The starting design is a 63-residue minibinder that lays its first two helices across a largely helical face of its target, a bacterial DUF4145 domain-containing protein.

Target: MDTQQLTQRIDELIGLGDEALATEWSKKIAGRTKCFLDLEAFYNFRASSISFILKLFGSEHPYYKDFSQLVESAQPSCVKRGKGCLKAIKGEIEKGWLNTAKGLISADIFGDFIEMAEHLLEEGYKDAAVVITGSTLEQHLRTLAEKHGIDLEVEKNGKKIPKKADVINADLVKANVYSKLDQKSVTYWLSIRNDAAHGNYAAYNAEQARLLISAVTEFMGRVSE

Starting design: LGDYNYSEGQIRMVQNLAFGLFKMYKESGDPEAKRLYEANAEILAQISPEKAEELRRMVEALQ

Backbone model:
Amino acid sequence: MDTQQLTQRIDELIGLGDEALATEWSKKIAGRTKCFLDLEAFYNFRASSISFILKLFGSEHPYYKDFSQLVESAQPSCVKRGKGCLKAIKGEIEKGWLNTAKGLISADIFGDFIEMAEHLLEEGYKDAAVVITGSTLEQHLRTLAEKHGIDLEVEKNGKKIPKKADVINADLVKANVYSKLDQKSVTYWLSIRNDAAHGNYAAYNAEQARLLISAVTEFMGRVSE
Amino acid sequence: LGDYNYSEGQIRMVQNLAFGLFKMYKESGDPEAKRLYEANAEILAQISPEKAEELRRMVEALQ
Repeated sequence: MDTQQLTQRIDELIGLGDEALATEWSKKIAGRTKCFLDLEAFYNFRASSISFILKLFGSEHPYYKDFSQLVESAQPSCVKRGKGCLKAIKGEIEKGWLNTAKGLISADIFGDFIEMAEHLLEEGYKDAAVVITGSTLEQHLRTLAEKHGIDLEVEKNGKKIPKKADVINADLVKANVYSKLDQKSVTYWLSIRNDAAHGNYAAYNAEQARLLISAVTEFMGRVSE
Repeated sequence: LGDYNYSEGQIRMVQNLAFGLFKMYKESGDPEAKRLYEANAEILAQISPEKAEELRRMVEALQ
């Protein structure tokens, strides 16, 4: 999902808030005006917004914590606060904010990868498709390693240097992020990528490239955390 | 490759992959990282000469 799709989704969530506010009615009780909202409209707004924020930022991010605490009851003021939170998130996304939208960046890269890899293969560029697929897979492994507290570097002679992809693959299995069967598959997929990068184009054909794209896509979708 | 208009996100993805691989090569000396950088940079040059020029300048700044 790219930046435009995300801001469009946020606008839809704000619209749910506007729909909830449009259900407002009031009654005087003991000389004071009390405002009420339709419960179904309120909970549709709240649940949809929380799901979106949680998926993008996780439960530890201030956006999630603030929204869930501030938008706690079916009151006009709570919906207005919720809309304010969503507008702030939209503004940060429009400004190219990347670090606080970690899940967003990953989703954008995944969608961009799938579309590009499939188009390259359809146009007969199997080698470029393999390079892109394998390079995206390695980035995914490094992201997984970071999420699981696995060091991306080793020390050699007092110097920190990046781990090789096969070491990261093994470390992820040791940490039970994915299976030994997945490890063998990742090893094979990266070897095909290396063949493409070395100009060894005869090591695989277009059908094998299609299977590689499909298998890597399934793996990255299944193994995302 | 150059006949198709890839999205800005797709072009940026390839640029980021290439630059990350170059940094990995610079830090480790791994010839495989260099080959992967070159392969992604070549793809980038065909889909966006402008972004490939940006990549070239970024790479030069690290050397």

The binder's opening loop rests near target His119 and Tyr125. Helix 1 runs from target Asp112 and Met116 past Ser135 to Pro162, while helix 2 covers target Val131, Ile132, Ala197 and His198. All structures and binding effects here are computed, and none has been tested by experiment. Each step alters the working design, the best sequence so far.

What happens if binder helix 1 takes two aromatic rings, Gln10Phe and Leu17Phe?

Prediction: The pair is expected to reduce affinity greatly. Binder Gln10 lies against target Asp112 and Met116 and hydrogen-bonds to Glu115, while binder Leu17 touches target Ser135. The variant has no reliable modeled placement, so its contacts are unknown, and neither substitution can be blamed alone. Both are dropped.

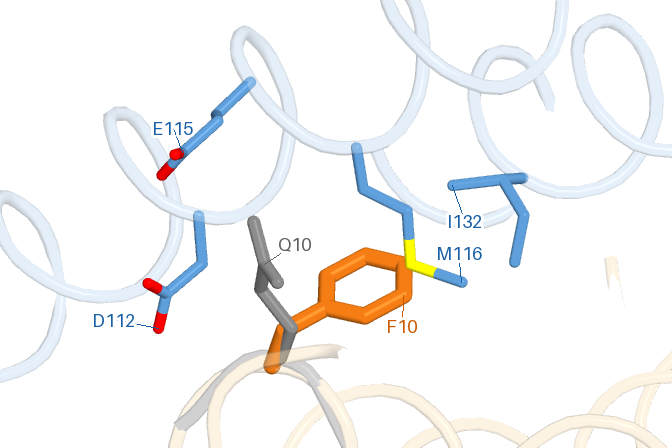
Gln10Phe laid onto the earlier pose by target Asp112, Glu115 and Met116, with the old side chain gray, the new one orange and target residues blue. These views use one predicted model apiece and draw its polar contacts as dashes; some don't hold up in repeat predictions, and the text doesn't count them.

What about Glu27Trp, farther along helix 1?

Prediction: This variant is predicted to bind far more weakly and is set aside. Binder Glu27 rests on target Pro162, close to the like charge of target Glu153. Removing that repulsion sounds helpful, yet with tryptophan no dependable complex emerges. The contacts do not explain the loss.

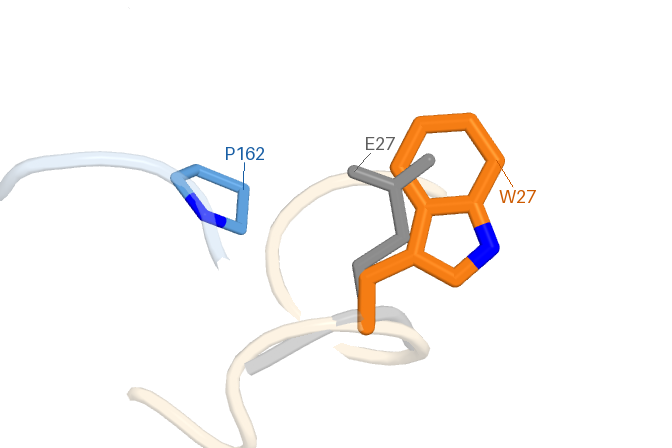
Glu27Trp superimposed on the earlier pose, beside target Pro162.

How does a positive charge in helix 1 fare, through Gln10Lys?

Prediction: It is predicted to be severely damaging, so glutamine stays. Target Asp112 and Glu115 look like natural partners for lysine, but the binder can no longer be placed with confidence. Perhaps the neutral amide fits between these acids and target Met116 in a way that a longer, charged side chain cannot.

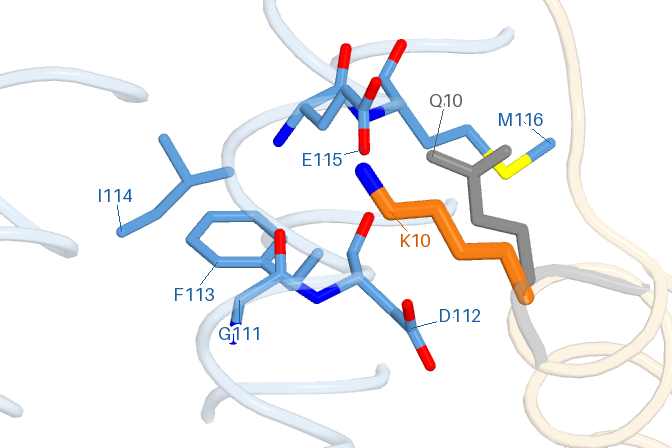
Gln10Lys laid onto the earlier pose, near target Asp112, Glu115 and Met116.

What does Arg35Ala do in helix 2?

Prediction: It is expected to enhance affinity, and it enters the working design. Binder Arg35 leans on target His198; alanine keeps that contact and also meets target Ala197. The helix may settle more comfortably here without arginine.

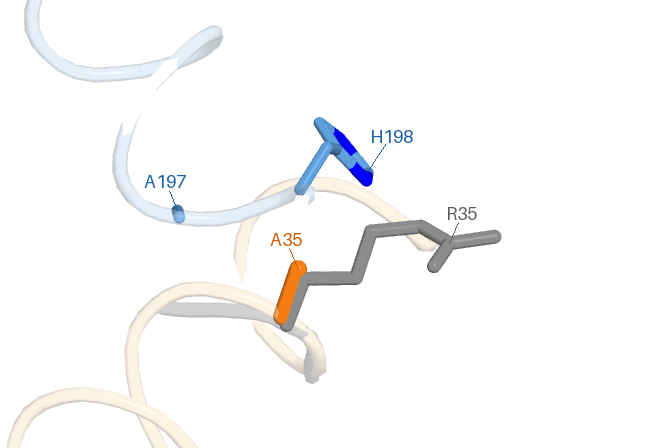
Arg35Ala opposite target Ala197 and His198.

What follows from Leu21Tyr in helix 1?

Prediction: The variant is predicted to bind more tightly and becomes the working design. Binder Leu21 only grazes target Ser135. Tyrosine lies against target Ser135 and Glu138 and hydrogen-bonds to Glu138 and Arg193, although binder Met24 loses touch with target Arg142. A hydroxyl that can both donate and accept hydrogen bonds probably suits this charged patch.

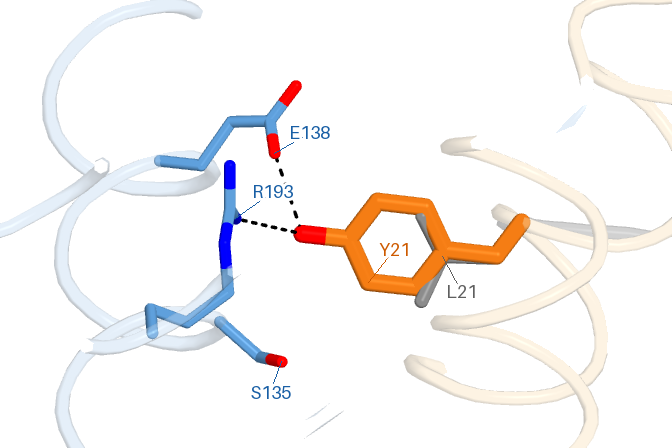
Leu21Tyr with target Ser135, Glu138 and Arg193, the old binder laid onto the new pose.

How do Ser28Tyr in helix 1 and Ala61Phe in helix 3 fare together?

Prediction: They are expected to reduce affinity, and neither is kept. Binder Ser28 just brushes target Ile161 and Pro162; tyrosine covers both and hydrogen-bonds to the Pro162 backbone. Binder position 61, previously without a lasting contact, now meets target Met1, Leu6, Phe52, Lys55 and Leu56. Helix 1 gains other contacts too, while its Glu27 leaves target Pro162. A larger interface need not be a better one, and the cost cannot be assigned to either substitution.

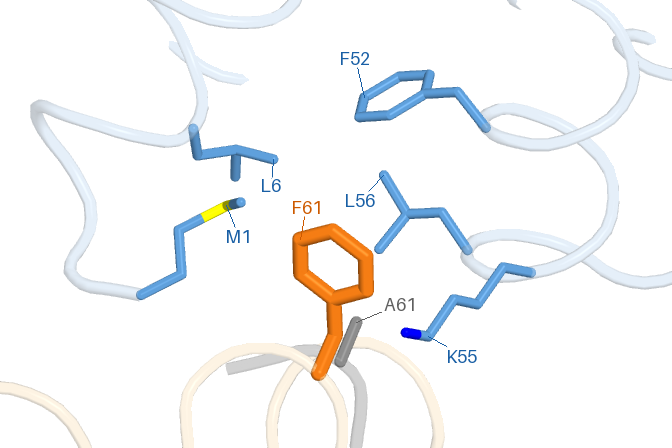
Ala61Phe among target Met1, Leu6, Phe52, Lys55 and Leu56.

What if the binder's opening loop takes Tyr4Gln?

Prediction: The substitution is predicted to be tolerated, without gain, so tyrosine stays. Its ring lies against target His119, whereas glutamine hydrogen-bonds to that residue. One interaction seems to stand in for the other.

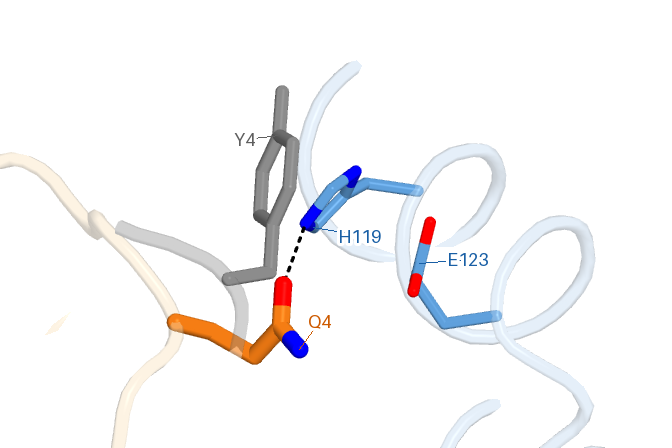
Tyr4Gln near target His119 and Glu123.

What comes of pairing Tyr21Met in helix 1 with Ala39Lys in helix 2?

Prediction: Much weaker binding is predicted, and the pair is discarded. No trustworthy bound arrangement is found. Methionine lacks the hydroxyl that links binder Tyr21 to target Glu138 and Arg193, and lysine puts a long, charged chain where binder Ala39 meets the nonpolar target Val131 and Ala197. Either or both could be responsible.

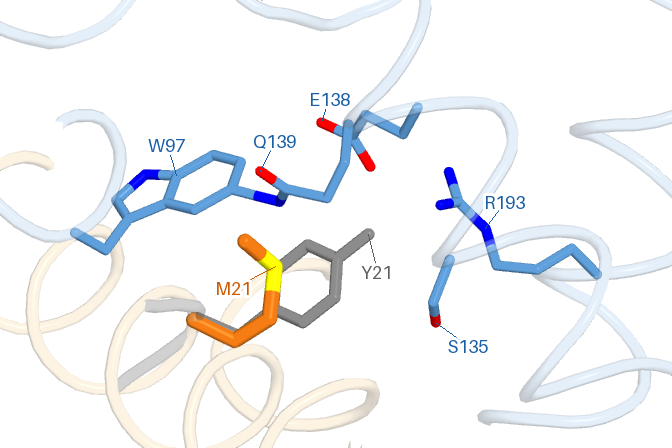
Tyr21Met overlaid on the earlier pose, with target Ser135, Glu138 and Arg193.

How does helix 2 respond to Asn40Tyr?

Prediction: This step is expected to reduce affinity sharply, so asparagine remains. Binder Asn40 hydrogen-bonds to target Ser135 in the middle of the interface, and with tyrosine the binder's position becomes uncertain. The site probably has room for a small polar group but not for a ring.

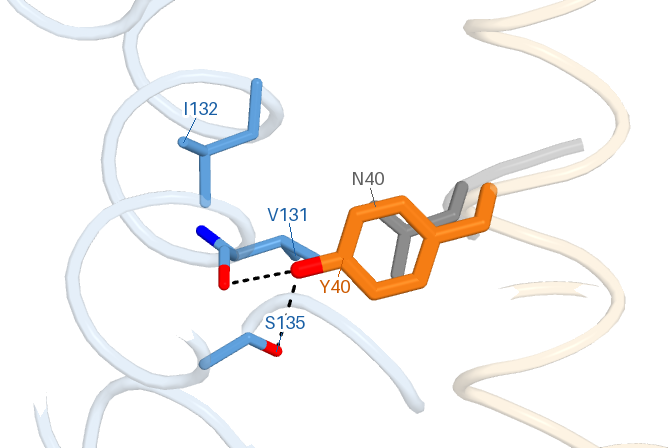
Asn40Tyr beside target Val131, Ile132 and Ser135.

And Glu32Ile, earlier in the same helix?

Prediction: It is predicted to be damaging and is not carried forward. Binder Glu32 touches and hydrogen-bonds to target Asn194 and His198; isoleucine keeps only a packing contact with Asn194. Binder Ala39 also parts from target Ala197, and binder Ile47 from target Met116. Losing the polar link may loosen the seating of helix 2.

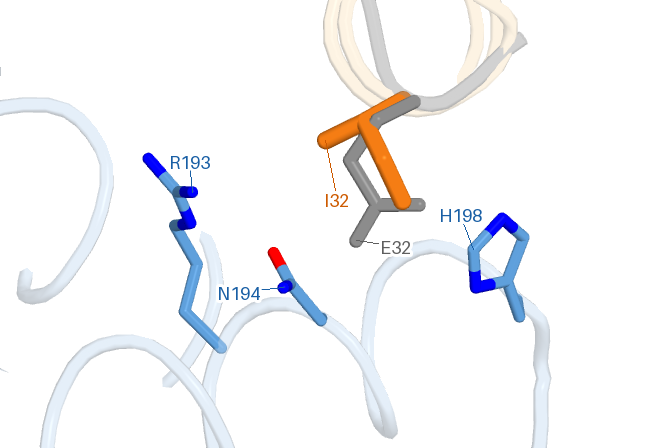
Glu32Ile with target Arg193, Asn194 and His198.

What do Leu17Phe and Gly20Trp do together in the middle of helix 1?

Prediction: The pair is predicted to be advantageous, and both join the working design. Binder Leu17 by now touches target Ser135 and Gln139, and phenylalanine adds Thr136. Binder Gly20 has no stable partner, whereas tryptophan spreads over target Glu138, Gln139 and Arg142. Binder Ile47 loses target Met116. The rings plausibly cover the carbon portions of these polar side chains, though their separate shares are unknown. Phe17 is evidently acceptable here, which points suspicion for the first step toward Gln10Phe.

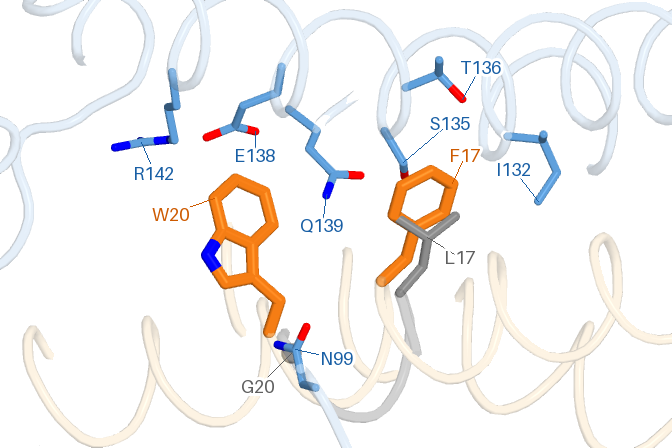
Leu17Phe and Gly20Trp with target Ser135, Thr136, Glu138, Gln139 and Arg142.

What is the effect of Glu54Met in helix 3?

Prediction: Expected affinity is about unchanged, and Glu54 stays. The glutamate skims target Lys95, and methionine is just as marginal at target Glu92 and Trp97. A salt bridge appears between binder Lys51 and target Glu92, with no evident net benefit.

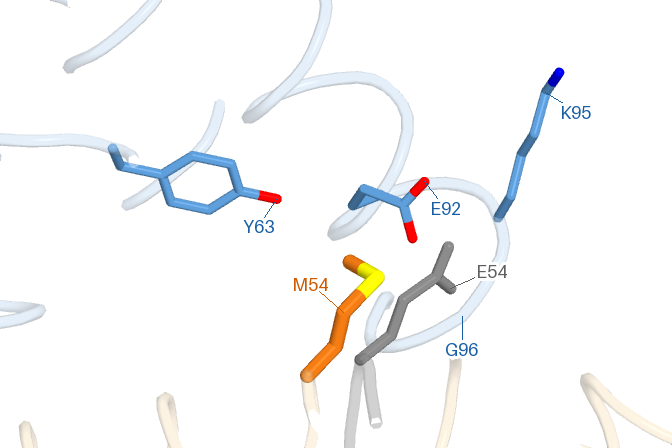
Glu54Met near target Tyr63, Glu92, Lys95 and Gly96.

What if two side chains in helix 1 shrink, through Val14Ala and Trp20Ser?

Prediction: The pair is predicted to be tolerated, with no advantage, so the working design stands. Binder Val14 touches target Met116 and Ile132, and binder Trp20 covers target Glu138, Gln139 and Arg142; neither replacement holds a lasting contact. Binder Met58 also leaves target Trp97. New contacts may compensate, as binder Ser28 meets target Pro162 and binder Glu32 hydrogen-bonds to target Asn194. This hints, without proof, that Phe17 matters more than Trp20 in their joint gain.

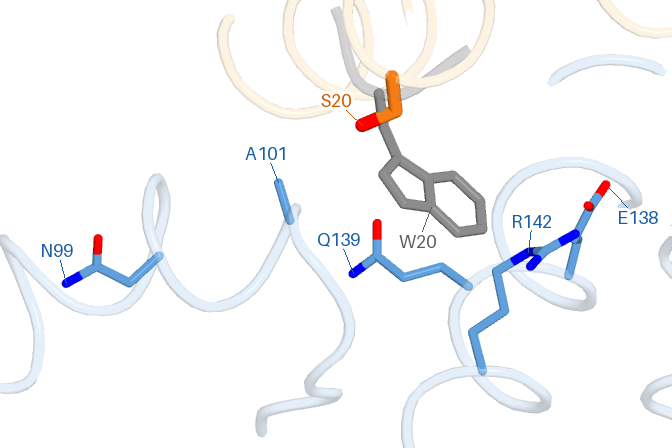
Trp20Ser facing target Glu138, Gln139 and Arg142.

How does Ala35Asn fare in helix 2?

Prediction: The variant is predicted to bind about as tightly, and alanine is retained. Asparagine still touches target Ala197 and replaces packing against target His198 with a hydrogen bond. Binder Glu32 meanwhile loses its hold on that histidine, so the changes may cancel.

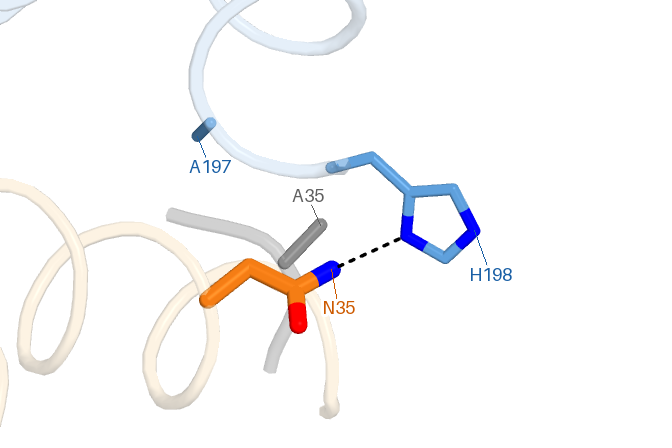
Ala35Asn beside target Ala197 and His198.

What happens with Tyr21Arg in helix 1 and Asn40Lys in helix 2?

Prediction: Together they are predicted to be highly damaging, and both are rejected. Binder Tyr21 hydrogen-bonds to target Glu138 and Arg193, and binder Asn40 to target Ser135, but the variant finds no convincing seat. Two long, positive chains near target Arg193 may disrupt this network, though their effects cannot be separated.

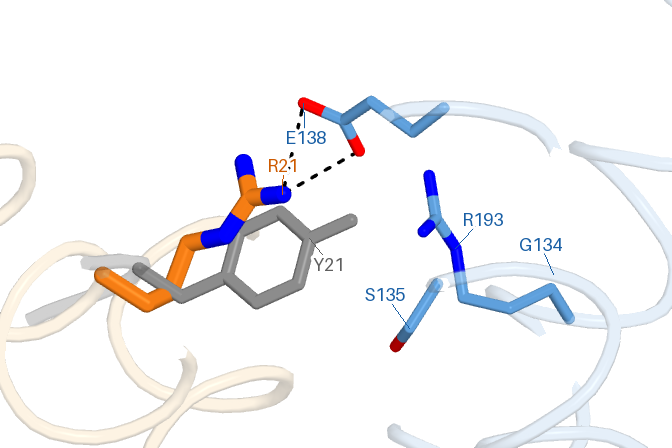
Tyr21Arg with target Gly134, Ser135, Glu138 and Arg193.

What about Ala35Trp in helix 2 with Met58Phe in helix 3?

Prediction: Little change in affinity is expected, and neither is adopted. Tryptophan touches target Ala197 and His198 as alanine does, while binder Glu32 gives up target His198 and hydrogen-bonds to target Asn194. Binder position 58 shifts from target Lys95 and Trp97 to Leu56 and Phe57. Contacts appear to be traded with no net profit.

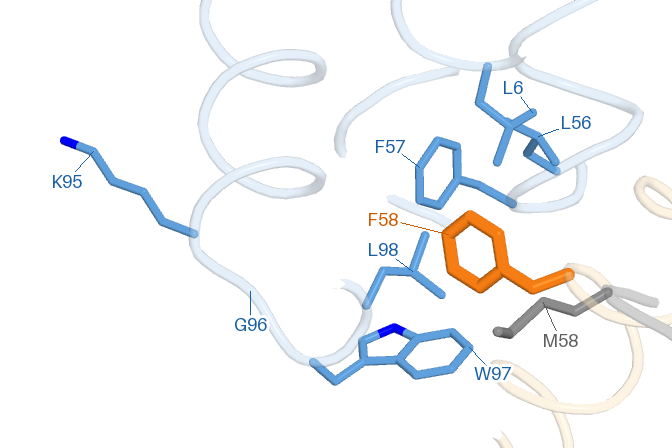
Met58Phe among target Leu56, Phe57, Lys95 and Trp97.

What results from Tyr4Trp in the opening loop and Ala35Lys in helix 2?

Prediction: The combination is predicted to be tolerated, leaving the working design as it is. The new ring still rests on target His119, and lysine still meets target Ala197 and His198; binder Gln10 also regains a hydrogen bond to target Glu115. Since variants with asparagine, tryptophan or lysine at binder position 35 all match alanine, neither size nor charge alone explains arginine's poorer showing.

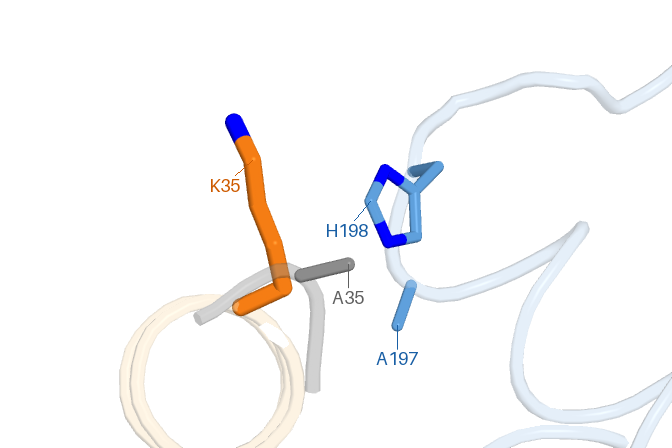
Ala35Lys next to target Ala197 and His198.

The best design of the series carries Leu17Phe, Gly20Trp, Leu21Tyr and Arg35Ala. It is predicted to bind far more tightly than the start, with a confidently modeled interface.

Final design: LGDYNYSEGQIRMVQNFAFWYFKMYKESGDPEAKALYEANAEILAQISPEKAEELRRMVEALQ

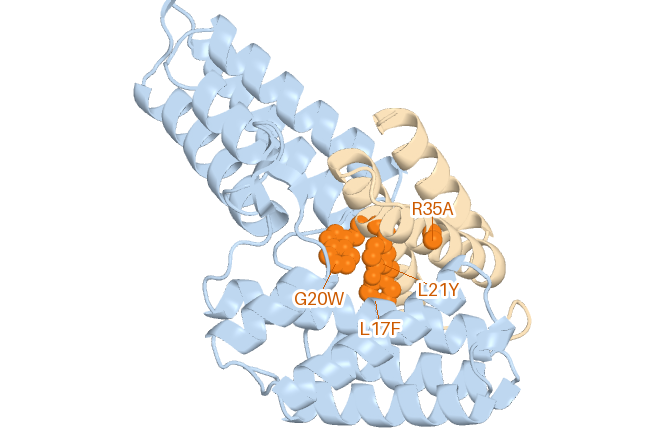
The whole final complex, with the target pale blue, the binder pale orange and the side chains that differ from the start as orange spheres.

What, then, does this target want from a binder? The predictions favor two helices meeting around target Ser135. On helix 1, they favor tyrosine at position 21, bridging target Glu138 and Arg193, and the aromatic pair at 17 and 20 near target Gln139, of which the tryptophan appears more dispensable. On helix 2, they favor a small amide at 40 for target Ser135 and a hydrogen-bonding glutamate at 32 for target Asn194 and His198. Binder Ala39 and Ile43 supply nonpolar packing around target Val131, though neither is varied alone. Binder Gln10 and Glu27 are best retained.

Binder positions 4, 35 and 54 allow more freedom, apart from arginine at 35. The predictions disfavor lysine at 10, tryptophan at 27, isoleucine at 32 and tyrosine at 40, as well as the paired rings at 28 and 61 and combinations that replace Tyr21 while putting lysine at 39 or 40.